# Side-chain swaps in a minibinder against a Silanimonas rhodanese-like protein

The target is a rhodanese-like domain-containing protein from Silanimonas.

Target sequence: MLAMLRSLLAGPSASASVDEALAMMASGAILVDVRESSEWRAGHALGAVHVPLGDLQGQGLRTLESKGVKAGTGDIVLLICHSGMRSGLACQTLAGDAPFKAINVKGGMIAWQRAGLAMAGAR

Starting minibinder: SEELARELERALRELLEKYNLSRRERKFILQLIELVREARRQGEDEKYFQSIKKMYEILKRHIEEEARR

The two are predicted to dock like this:
């Protein structure tokens, strides 16, 4: 089986609206925030795990496990950033090597906040 | 408000009781219940509980759709 071909067939990673992302989280998907630490500390989506994009690009899947992300075949990992752009890159970084499906959250934290969904971290 | 927080916790527990949820769905709803309880202890404002209520509304719709097959 060709990991490169599988990555190309996934294309740009599948994406989900914030409503779809929440439903996926309820079904066991893990939400990963790829923003910088200062953005994370200023407030993040409820239930998110913090894995900055640079760490993903440098260490890949190992970084996810070290941050407590335990996802294998059949699991979904949702990636979120401020607007959706950095998390799109994160999905591409994971494509081909990840045993799970990586899905980009459309509109990022901007969309999450506009929908009025719960936040954590900022007080 | 205390009333909203109590109503929200009751609504979340009702999802656990009324529907045949997967283990992952049950775990997620239990986490939301704990969030509501912690938010009550922290004295969070009504806007905070409304944000959790929006999550509840989305989840309830999803769960009801699953139950209909």

All structures and changes in binding described here are computed predictions, and none has been checked by experiment.

## The central helical face and the loop beside it

The first candidate carries M55L, in the binder's third helix, and is predicted to bind more weakly than the starting design, which remains the parent sequence. M55 lies against target L22, L46, L117 and A118, a hydrophobic patch built from a helix and neighboring loops. Leucine is also hydrophobic, but it is shorter and branched, and may not follow that surface as flexible methionine does. The candidate has no reliably modelled position on the target, so this is an inference from the old contacts.

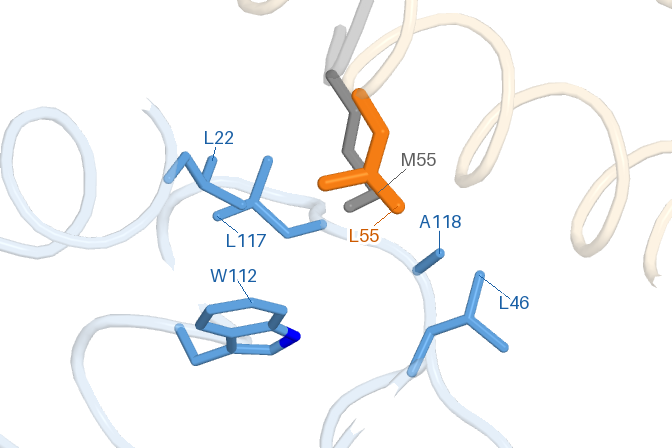
Binder M55L among target L22, L46, W112, L117 and A118, with the old side chain in gray, the new one in orange and the target residues in blue. Throughout, dashed lines are the polar contacts of just the one model drawn; the text counts only contacts that most of the models share.

E44D, in the loop between the binder's second and third helices, also weakens predicted binding. In the parent sequence, E44 forms a salt bridge with target R123. Aspartate keeps the charge but is one methylene shorter, so reach may be the problem, although the new complex is too uncertain to show whether the bridge survives.

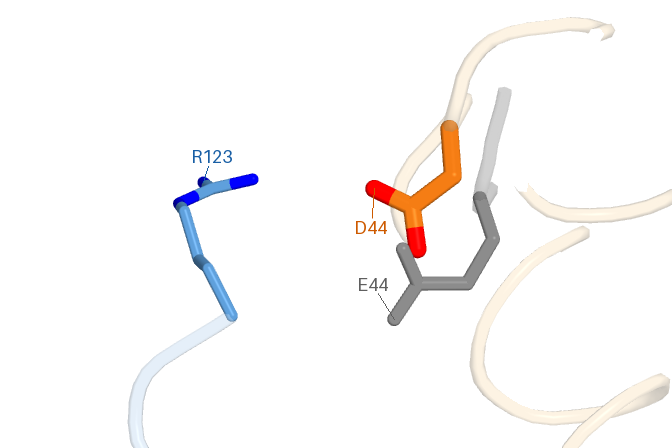
The binder's E44D swap beside target R123.

With I58Y in the third helix, the binder is expected to bind more weakly. I58 touches target D19, L22 and L117, sharing the leucines with binder M55. Tyrosine brings a broad ring and a polar hydroxyl to a place occupied by a compact aliphatic group. Crowding is plausible, but no dependable new contacts are available to confirm it.

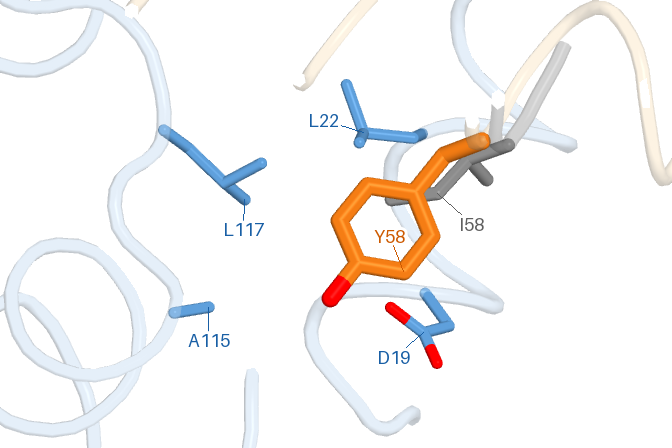
Binder I58Y with target D19, L22, A115 and L117.

The next candidate, F28V in the second helix, is predicted to bind more weakly than the parent sequence. The F28 ring covers L22, M25 and A26 along one face of a target helix. Valine is probably too small to span that stretch, and its beta branch makes it a poorer helix former. How this candidate would dock is unresolved.

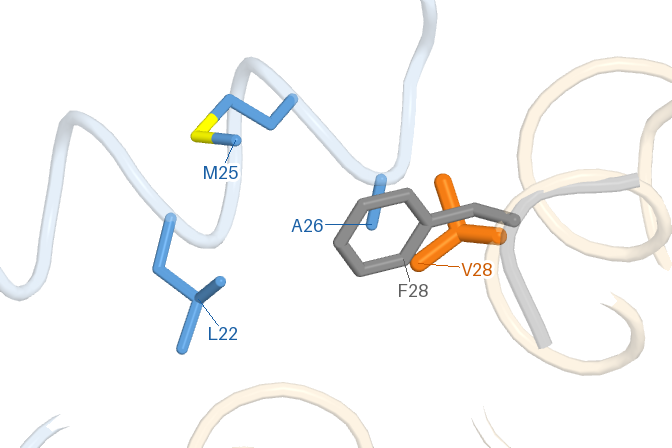
Binder F28V, laid onto the parent sequence's pose, with target L22, M25 and A26.

Back in the third helix, I58H gives weaker predicted binding. Histidine puts a polar ring where isoleucine meets target D19, L22 and L117, and the binder no longer takes up a well-defined position. Together with the tyrosine result, this suggests that the site prefers an aliphatic shape to a flat ring bearing polar atoms.

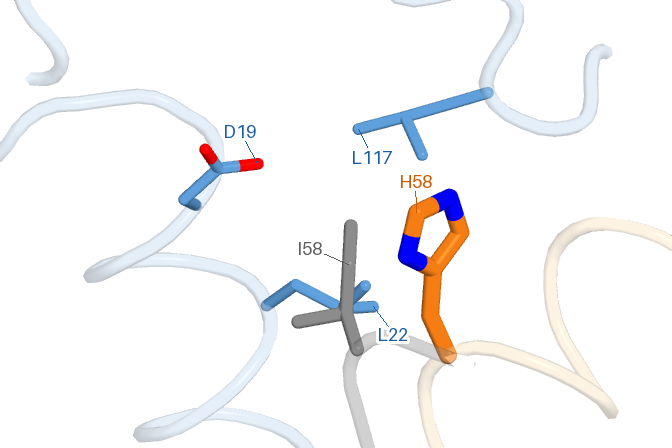
The binder's I58H swap near target D19, L22 and L117.

A candidate with F28L, in the second helix, is likewise computed to bind more weakly. Leucine is hydrophobic and sits comfortably in helices, so helix propensity alone would not explain both results at this position. More likely, neither leucine nor valine replaces the broad surface that phenylalanine offers to target L22, M25 and A26. Leucine's own contacts remain uncertain.

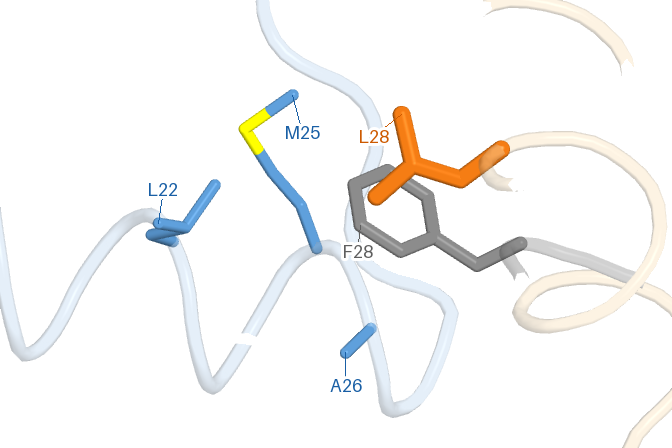
Binder F28L alongside target L22, M25 and A26.

## The rim facing the target's loops

S51K, in the binder's third helix, is predicted to weaken binding. The small serine rests against A118 in a target loop, and lysine introduces a long, charged chain there. It may lack room, or bring its charge too near a nonpolar surface. Without a trustworthy model of the new complex, the two explanations cannot be separated.

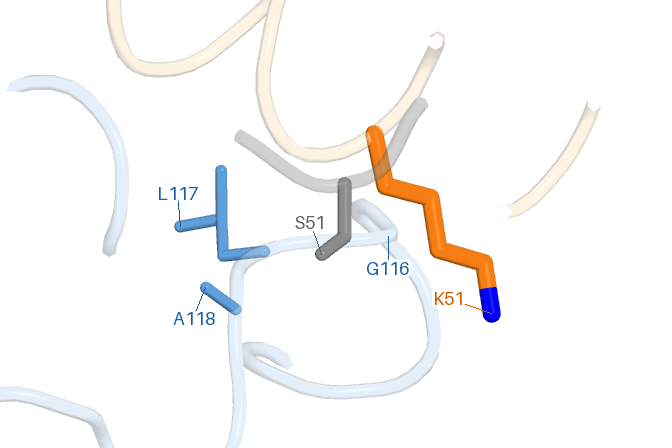
Binder S51K with target G116, L117 and A118.

The swap R24Y, early in the second helix, yields a candidate expected to bind more weakly. R24 leans on target S27 and forms a salt bridge with target D75. Tyrosine gives up both the positive charge and the flexibility of arginine, and either loss could matter at this polar edge. The prediction leaves its placement open.

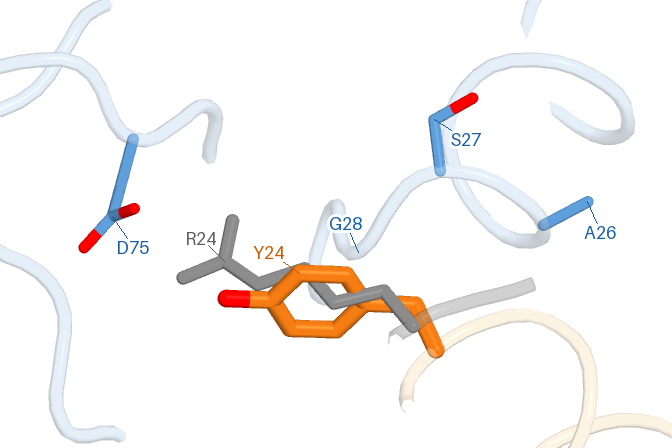
The binder's R24Y swap with target A26, S27, G28 and D75.

Predicted binding is also weaker with I52W, in the third helix. I52 only grazes target A118, so there is little direct contact to lose. The cost may instead come from fitting a bulky indole next to the target loop or among the binder's own helices, though the candidate has no clear docking arrangement in which to check this.

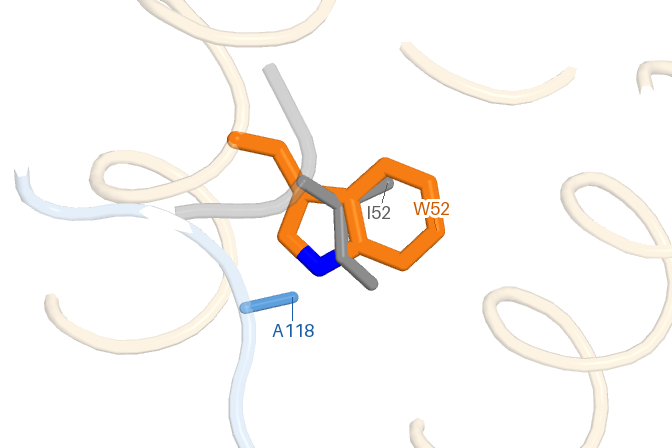
Binder I52W, laid onto the parent sequence's pose, beside target A118.

E25S, in the second helix, leaves predicted binding about the same. Binder E25 makes a hydrogen bond to target A26 using main-chain atoms on both sides, which serine could in principle supply equally well. That would explain the tolerance, although the new complex is not defined well enough to show the bond. The swap is not carried forward.

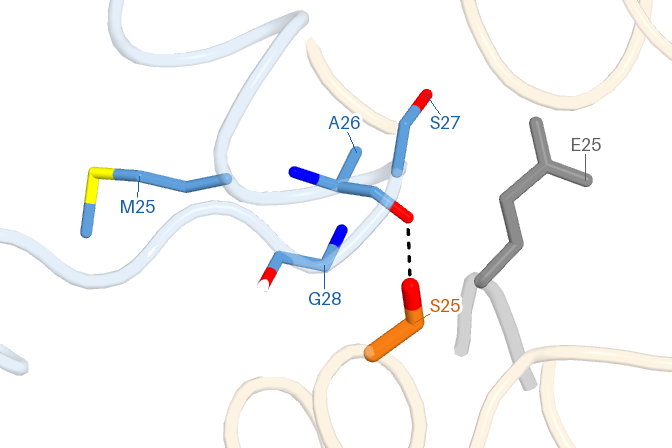
Binder E25S next to target M25, A26, S27 and G28.

The K54L candidate, altered in the third helix, is predicted to bind more weakly. K54 lies against target G116, where the loop presents backbone and no side chain. Leucine may find little to grip there, while lysine can lay its long stem along the loop and keep its charge in water. Where the leucine would sit is unclear, and the starting design is still the parent sequence.

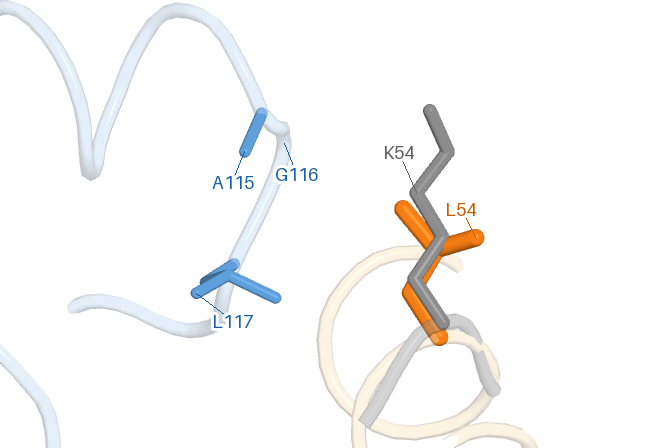
The binder's K54L swap near target A115, G116 and L117.

## Around target L46, L22 and A118

With L35V in the second helix, the binder is predicted to bind far more tightly, and this candidate becomes the parent sequence. Both leucine and valine contact L46 in a target loop, so the partner is unchanged and the contacts alone do not explain the gain. One possibility is that the shorter side chain keeps this hydrophobic contact while letting the rest of the binding face seat more comfortably.

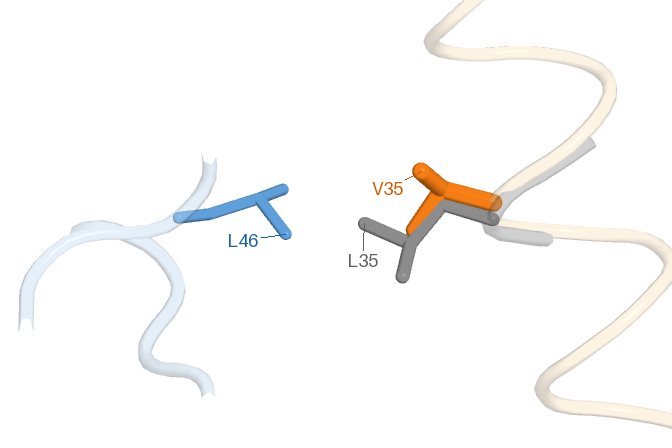
Binder L35V beside target L46.

Adding L59F to the third helix of this new parent sequence makes predicted binding far weaker. L59 touches target L22, which is also surrounded by binder F28, M55 and I58. A rigid phenyl ring probably overfills this shared space, however well its hydrophobicity suits the patch. No reliable bound arrangement emerges for the candidate, and leucine stays.

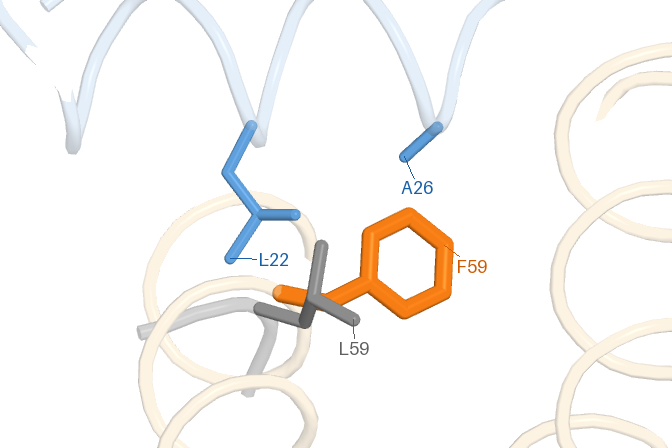
The binder's L59F swap with target L22 and A26.

I52Y, also in the third helix, is expected to bind much more weakly than the parent sequence. Isoleucine makes only glancing contact with target A118, and the tyrosine candidate cannot be placed with confidence. As with tryptophan, a large aromatic group seems hard to accommodate. A position that contributes little contact does not necessarily have room to spare.

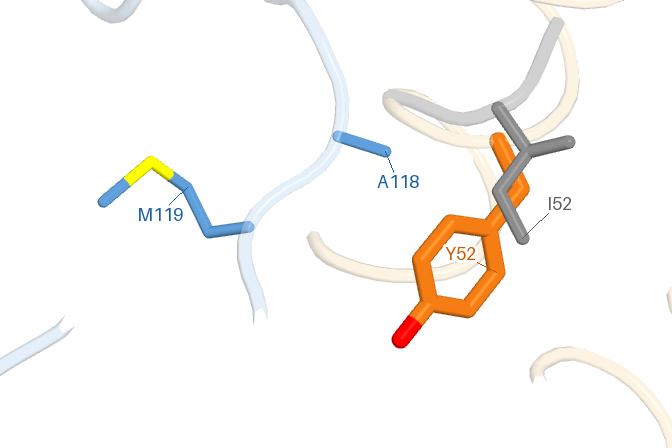
Binder I52Y near target A118 and M119.

## The interface edges and the supporting helices

The candidate with R24K, in the second helix, is predicted to bind more tightly. In the parent sequence, R24 contacts target S27 and G28 and pairs with target D75. Lysine keeps the S27 and G28 contacts but loses the salt bridge, so that bridge appears dispensable, and no new contact accounts for the gain. Given the tyrosine result, a flexible, positively charged chain may be what suits this edge. K24 joins V35 in the parent sequence.

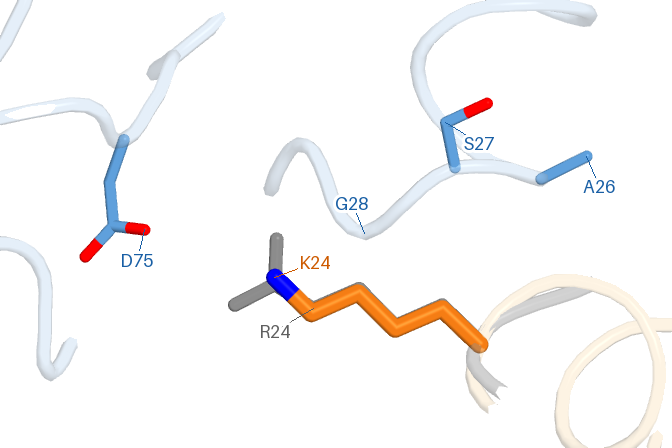
Binder R24K with target A26, S27, G28 and D75.

I52L, in the third helix, makes no appreciable difference to predicted binding. Leucine settles against target A118, which isoleucine only brushes, but the fuller contact brings no evident benefit. The position seems to accept an aliphatic side chain of the same size more readily than a large ring. The parent sequence keeps I52.

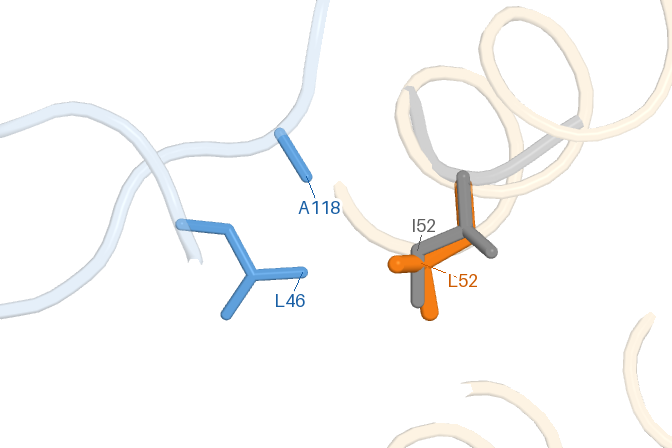
The binder's I52L swap with target L46 and A118.

A candidate carrying E17R, in the first helix, is computed to bind about as tightly as the parent sequence. Neither glutamate nor arginine makes a persistent contact with the target, which probably explains why even a reversal of charge matters so little. The swap is not retained.

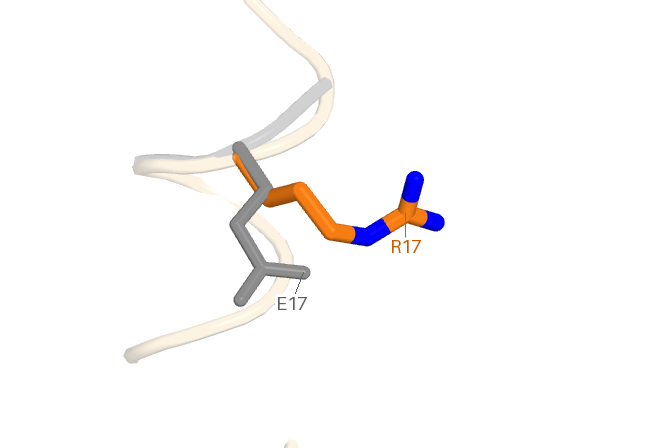
Binder E17R, with no target residue close enough to be drawn.

I63F, toward the end of the third helix, gives tighter predicted binding and is kept. Neither the old side chain nor the new one steadily touches the target, so the interface contacts do not explain the result. The ring might improve packing within the binder and steady the helix that carries M55, I58 and L59, but that is conjecture.

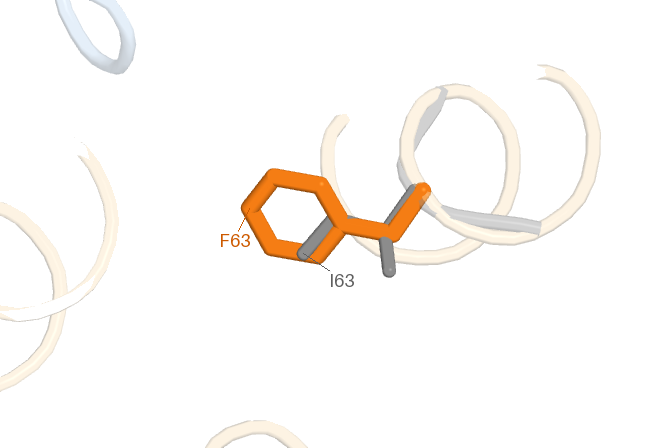
Binder I63F, with no target residue near enough to appear.

## The interface as a whole

The best design overall combines L35V, R24K and I63F. It is predicted to bind far more tightly than the starting design, and its interface is modelled with confidence.

Final minibinder: SEELARELERALRELLEKYNLSRKERKFILQLIEVVREARRQGEDEKYFQSIKKMYEILKRHFEEEARR

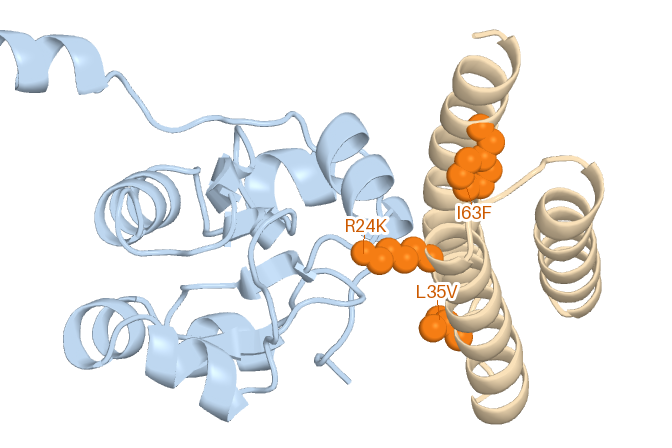
The whole final complex, with the target in pale blue, the binder in pale orange and the side chains changed by R24K, L35V and I63F as orange spheres.

The predictions favor a binder whose second and third helices fit closely over the hydrophobic surface around target L22, L46 and L117. On the binder, that means a broad aromatic ring at F28, flexible methionine at M55, and aliphatic side chains at I58 and L59. At position 35, facing target L46, valine is strongly preferred to leucine.

Around this core, the models favor small S51 against target A118, long and flexible K54 against target G116, and K24 beside target S27. Binder E25 contributes a backbone hydrogen bond to target A26, and binder H62, which no candidate changes, touches target A23. Away from the contact surface, phenylalanine is favored at binder position 63. Glutamate fares better than aspartate at position 44, although neither starting salt bridge appears in the final interface.

The predictions argue against rings at binder positions 24, 52, 58 and 59, smaller side chains at 28, lysine at 51, and leucine at 54 or 55. On this target, the size and shape of each side chain appear to count for more than added hydrophobic bulk.